Side-chain edits in a minibinder against a LuxR-type regulator

The target is a LuxR C-terminal-related transcriptional regulator from Pseudoalteromonas fenneropenaei, possibly a single domain of it.

Target sequence: MKYRMVHRNVGNEEARMHSIRNRLSKRECDVFRFLLSGYSYQGIAERLFITKNTVKFHASNIYKKLNVLNRIELAAQYLPLINIDIQTIEESKVK

The site combines a hydrophobic surface (I72, L79, I82, I84, I89), a loop from G38 to S40, and basic residues including R47, K52, R71 and K93. The binder has 65 residues and three helices.

Starting design: MTFEELLKLLKDKEAFEAYSNELYRRVYRYVRENMPGLTEEDMEEFERDLGEFLKTLLEEIEKEQ

Computed backbone of the complex, before any changes:
């Protein structure tokens, strides 16, 4: 029921994803898709048959190209389930 | 919301705390519900990256004070 925000910015998200894929190398696109699917670096390494350090290297390049610090910031910007809007912050301040 | 808009919102200390708690909650829920084969080491790495992101946000906010 709450796997994504109801239809907010779906079209914009798809356009952003297309643009991002054009900016990444082939291997970076492979890693990027697993990052967005919530895999750990070790999990990605196992699926791509490369080392964890090699995954971290590709991930670092992705973060640089997309101007984000790390996978948490990437997720906060690109995964609707993790992206937090102003209303949610205001409601959460009571906690 | 853009990064710059986020920074403006988070200058309020209560907003920063609320954002941090909600981000932690969403990341934890997402990881638990969607990642097969998660290890304790994997969780430690996610928590480290979350902490680094929050630290960077705080540092950016402090530059404007």

Nothing here is measured in a laboratory: the structures are predicted, and every effect is judged by computation. Each round edits the working design, the best so far, and is compared with it. Edited residues belong to the binder, and the residues they contact belong to the target.

Round 1. F3Y changes a helix 1 residue that grazes E73. Y30E replaces a helix 2 ring that lies against G38, L79 and I82 and hydrogen-bonds to the L36 backbone. The predicted verdict is a large loss. No reliable pose emerges. A carboxylate probably suits the ring's hydrophobic surroundings poorly, although neither edit is tested alone.

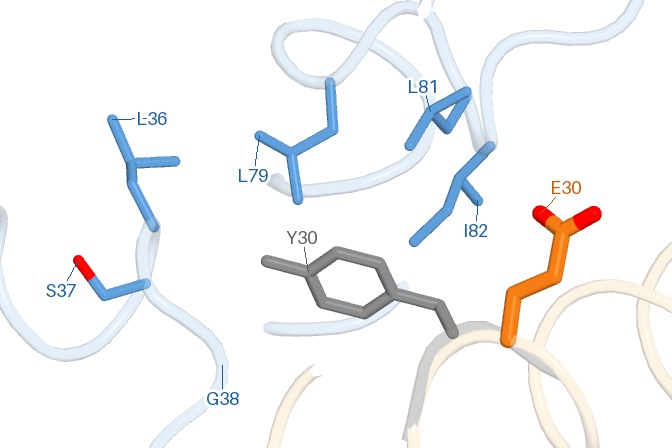
Y30E overlaid on the earlier pose near target L36, G38, L79 and I82, with the old side chain gray, the new one orange and target residues blue. Dashes in these pictures mark polar contacts in a single prediction; some don't hold up in repeat predictions, and the text doesn't count them.

Round 2. M35E changes a loop residue resting on G38, Y39 and S40. If this edit is made, the binder is predicted to bind better, and it is carried forward. E35 keeps the Y39 contact and hydrogen-bonds to both the backbone and side chain of S40, which methionine did not. These bonds likely explain the gain. Meanwhile, target K52 trades a salt bridge with binder E41 for one with D42.

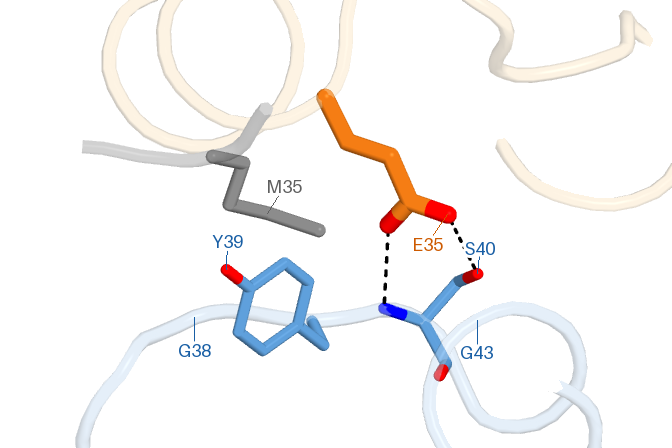
M35E beside target G38, Y39, S40 and G43.

Round 3. N34R changes a helix 2 residue that brushes S37 and G38, and F53Y changes a helix 3 ring lying on I72 and E73. With both in place, the binder appears in the model to outbind the working design, and both are kept. R34 hydrogen-bonds to the S37 backbone and rests on G38 and Y39, while Y53 retains its predecessor's contacts. The added loop contacts may help, but the credit cannot be divided.

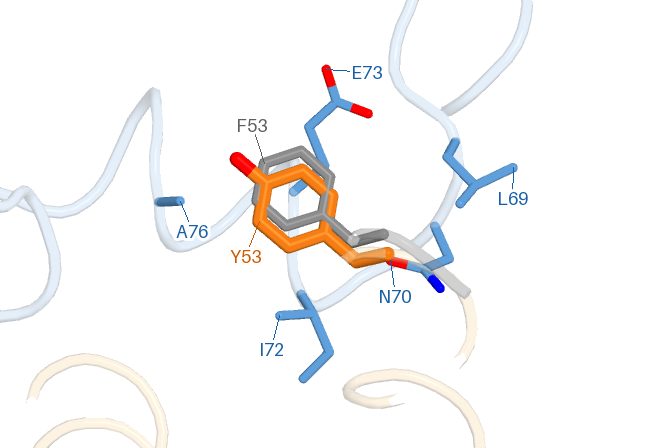
F53Y beside target L69, N70, I72, E73 and A76.

Round 4. V31Y enlarges a helix 2 residue that scarcely reaches G38. The computed verdict is neutral, and the edit is set aside. Y31 settles against G38 and I82, so the ring evidently fits, but its extra contact brings no clear benefit here.

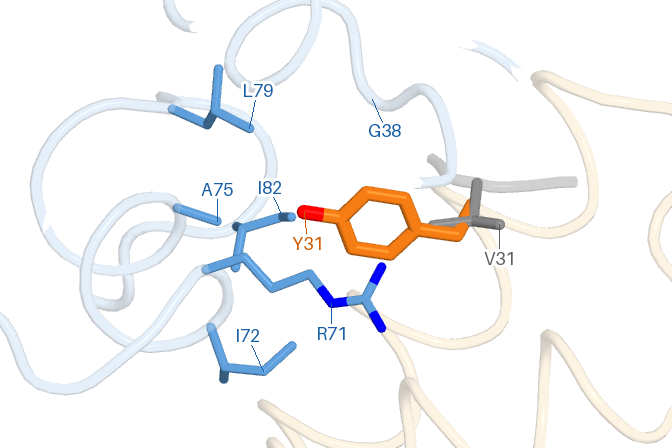
V31Y among target G38, I72, L79 and I82.

Round 5. D49Y replaces a helix 3 residue with a salt bridge to R71 and a backbone hydrogen bond to N70. Y53R replaces the ring on I72 and E73. If both edits are made, the binder is expected to bind far worse. The model finds no dependable pose. Losing a charge pair while introducing a positive charge near R71 is a plausible cause.

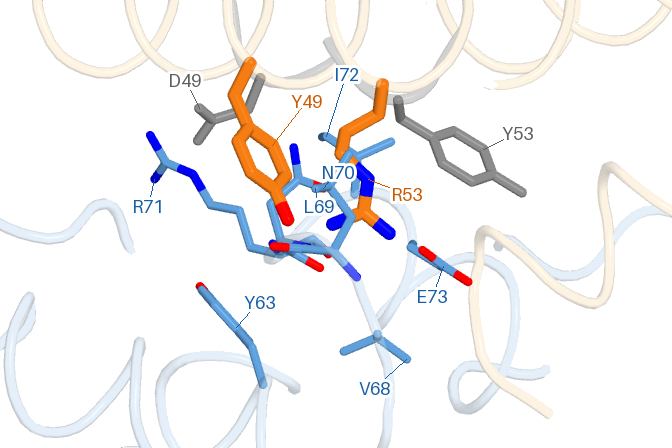
D49Y and Y53R overlaid on the earlier pose near target N70, R71, I72 and E73.

Round 6. Both edits fall in helix 2: A15E at a residue touching K93, and R26K at one that lies on I82 and I84 and hydrogen-bonds to the N83 backbone. With these in place, the binder is predicted to underperform the working design. E15 still touches K93 but sits near the like-charged E90, and K26 keeps the packing without the hydrogen bond. Either change could be responsible.

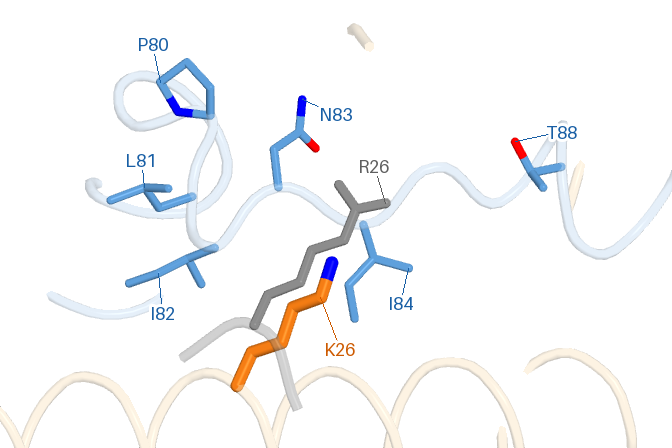
R26K beside target I82, N83 and I84.

Round 7. E22K and V27S alter helix 2, where E22 contacts I84 and T88, and V27 contacts I72 and I82. The predicted verdict is a loss. K22 retains only I84, S27 hardly reaches I72, and binder L9 separates from I86 and I89. Thinner coverage of the hydrophobic surface probably accounts for the decline.

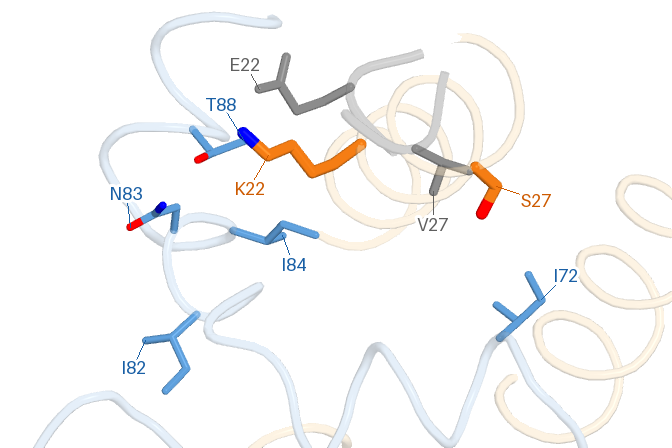
E22K and V27S near target I72, I82, I84 and T88.

Round 8. L23I reshapes a helix 2 residue resting on I84. E35K reverses the charge of the loop residue that hydrogen-bonds to S40 and, in the working design, pairs with R47. If both are made, predicted binding is far worse. No pose is trustworthy. Lysine would face repulsion from R47 and cannot accept the hydrogen bonds, though isoleucine's different branching may also matter.

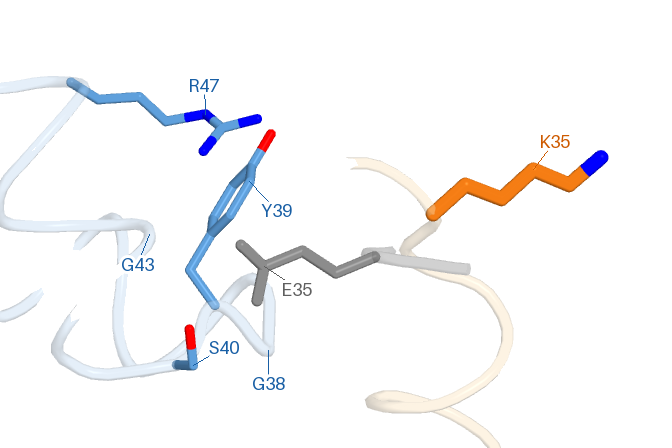
E35K overlaid on the earlier pose near target Y39, S40 and R47.

Round 9. F3E replaces the helix 1 ring that grazes E73, and D12E lengthens a loop residue paired with K93. With the pair in place, the modelled binder falls short of the working design. E12 keeps the salt bridge, E3 makes no lasting contact, and binder D42 leaves S40. These small changes do not clearly explain the result.

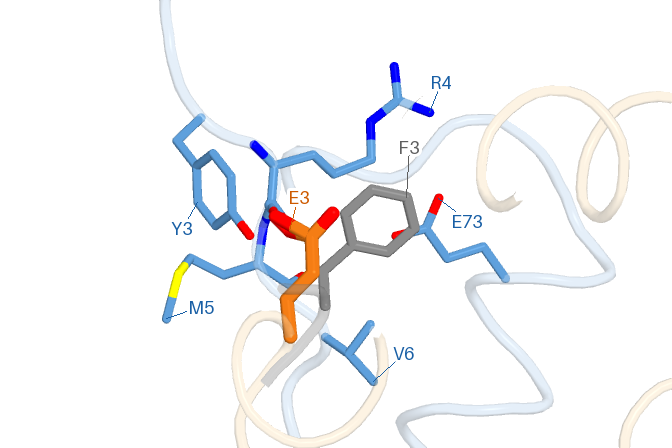
F3E near target R4, M5 and E73.

Round 10. L6I changes a helix 1 residue at the edge of I89, and R26I removes the arginine spanning I82, N83 and I84. The computed verdict is a loss. Neither isoleucine holds a target contact, the pose shifts, and binder M1 and L9 lose hold of I86. Together with round 6, this suggests that arginine's reach and backbone hydrogen bond matter, although both rounds include a second edit.

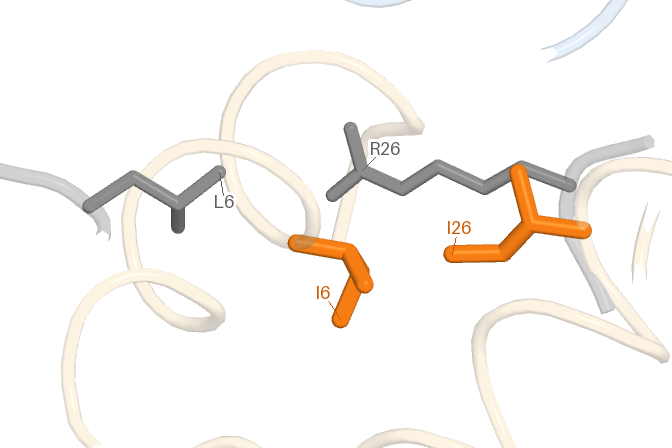
R26I and L6I with the old binder overlaid on the new pose, where no target residue is near enough to draw.

Round 11. L23F puts an aromatic ring in place of the leucine on I84. If this edit is made, the binder is expected to bind far worse. This single change leaves no credible pose. The position probably needs leucine's particular shape rather than hydrophobicity alone, a reading consistent with round 8.

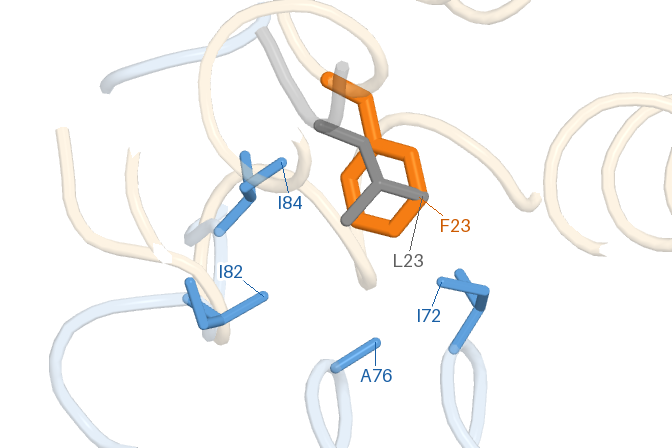
L23F overlaid on the earlier pose among target I72, A76, I82 and I84.

Round 12. L50F makes the same substitution in helix 3, at a leucine touching I72. With it in place, the binder appears to match the working design in predicted binding, and the edit is not kept. F50 contacts I72 while binder V27 ceases to, so one contact may simply offset the other.

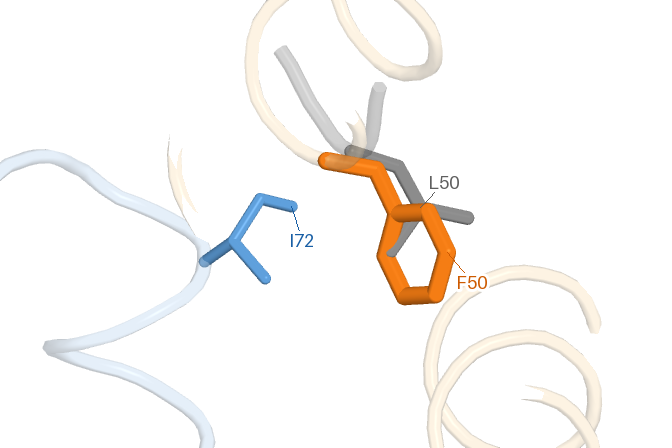
L50F beside target I72.

Round 13. E14L and A18M alter helix 2, where E14 lies against K93 and A18 against S92. The predicted verdict is a large loss. The binder has no convincing pose. Methionine may crowd a space suited to alanine, and leucine removes a negative charge beside K93, but the two effects cannot be separated.

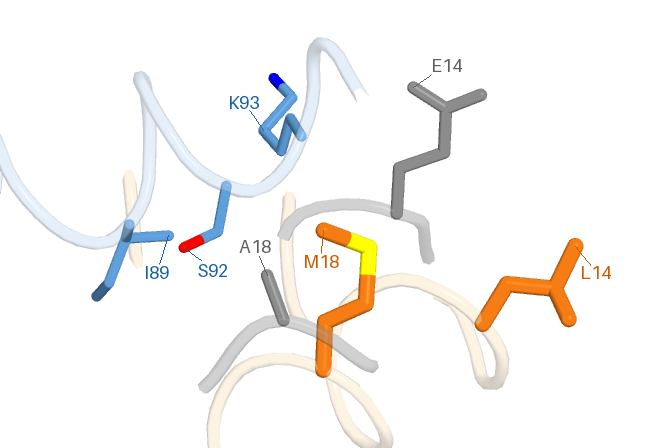
A18M and E14L overlaid on the earlier pose near target I89, S92 and K93.

Round 14. V31Y again enlarges the valine that skims G38, now alongside R34S, which shortens the residue contacting S37, G38 and Y39. If both are made, the binder is predicted to bind better, and both are carried forward. Y31 lies on G38 and I82, while S34 touches only G38. Because V31Y alone is neutral, serine seems preferable to arginine beside this tyrosine. Reduced crowding is possible, but the contacts do not show why.

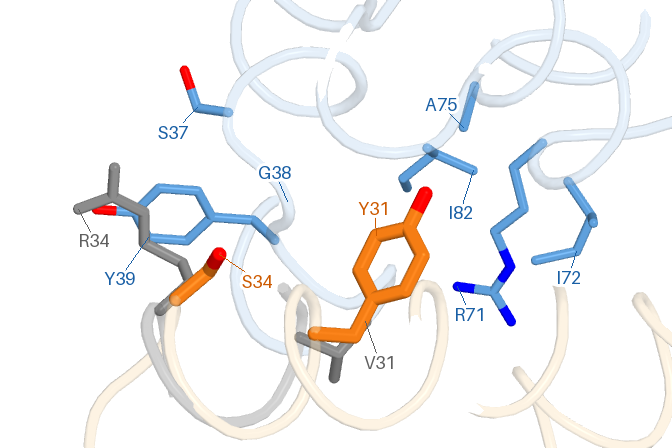
R34S and V31Y near target S37, G38, Y39 and I82.

Round 15. Y19F removes the hydroxyl from a helix 2 ring on I84 and I89, and K55D reverses a helix 3 charge with no stable target contact. With both in place, the binder is computed to underperform the working design. F19 keeps the same neighbors and D55 gains none, leaving the decline unexplained.

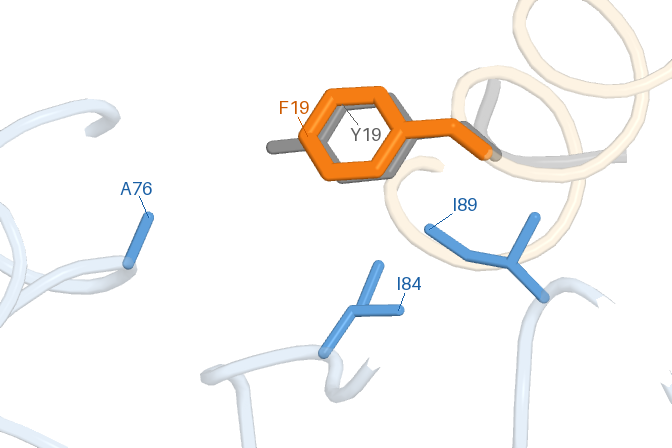
Y19F beside target A76, I84 and I89.

Round 16. S34R restores arginine where serine touches G38, and L50F again replaces the leucine on I72. The predicted verdict is a loss. R34 regains the S37 hydrogen bond and Y39 contact, and F50 stays on I72, but binder Y31 exchanges I82 for Y39. Since L50F is neutral in round 12, arginine is the likelier cause, in agreement with round 14.

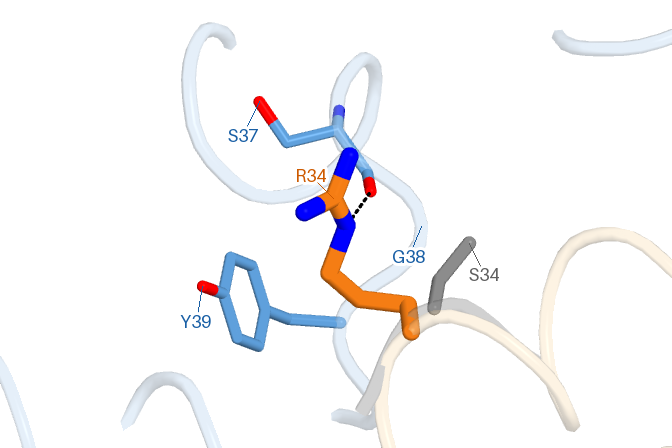
S34R beside target S37, G38 and Y39.

The best design is that of round 14, which differs from the start by V31Y, N34S, M35E and F53Y. Its modelled interface is confident, and its predicted binding is far better than the starting design's.

Final design: MTFEELLKLLKDKEAFEAYSNELYRRVYRYYRESEPGLTEEDMEEFERDLGEYLKTLLEEIEKEQ

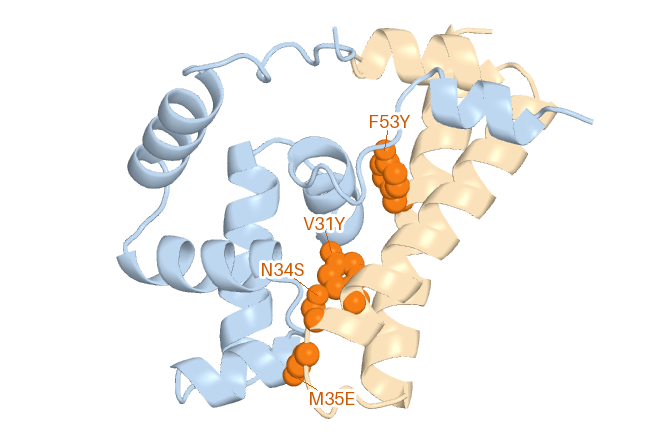
The final complex, with the target pale blue, the binder pale orange and side chains that differ from the start as orange spheres.

The predictions favor a binder that covers the target's hydrophobic surface with well-fitted side chains: Y19 and L23 on I84, V27, L50 and Y53 on I72, and Y30 on L79 and I82. Binder R26 and Y30 also anchor to the target backbone. At the target's G38–S40 loop, the favored arrangement is Y31 beside a small S34, with E35 accepting hydrogen bonds from S40 and pairing with R47. Acidic binder residues D12, E14, E45 and D49 complement target K93, K95, K52 and R71, respectively.

The clearest single edit to avoid is phenylalanine at binder position 23. On evidence from paired edits, the predictions also disfavor replacing R26, Y30 or D49, a polar residue at 27, added bulk at 18, a positive charge at 35, and arginine at 34 beside Y31.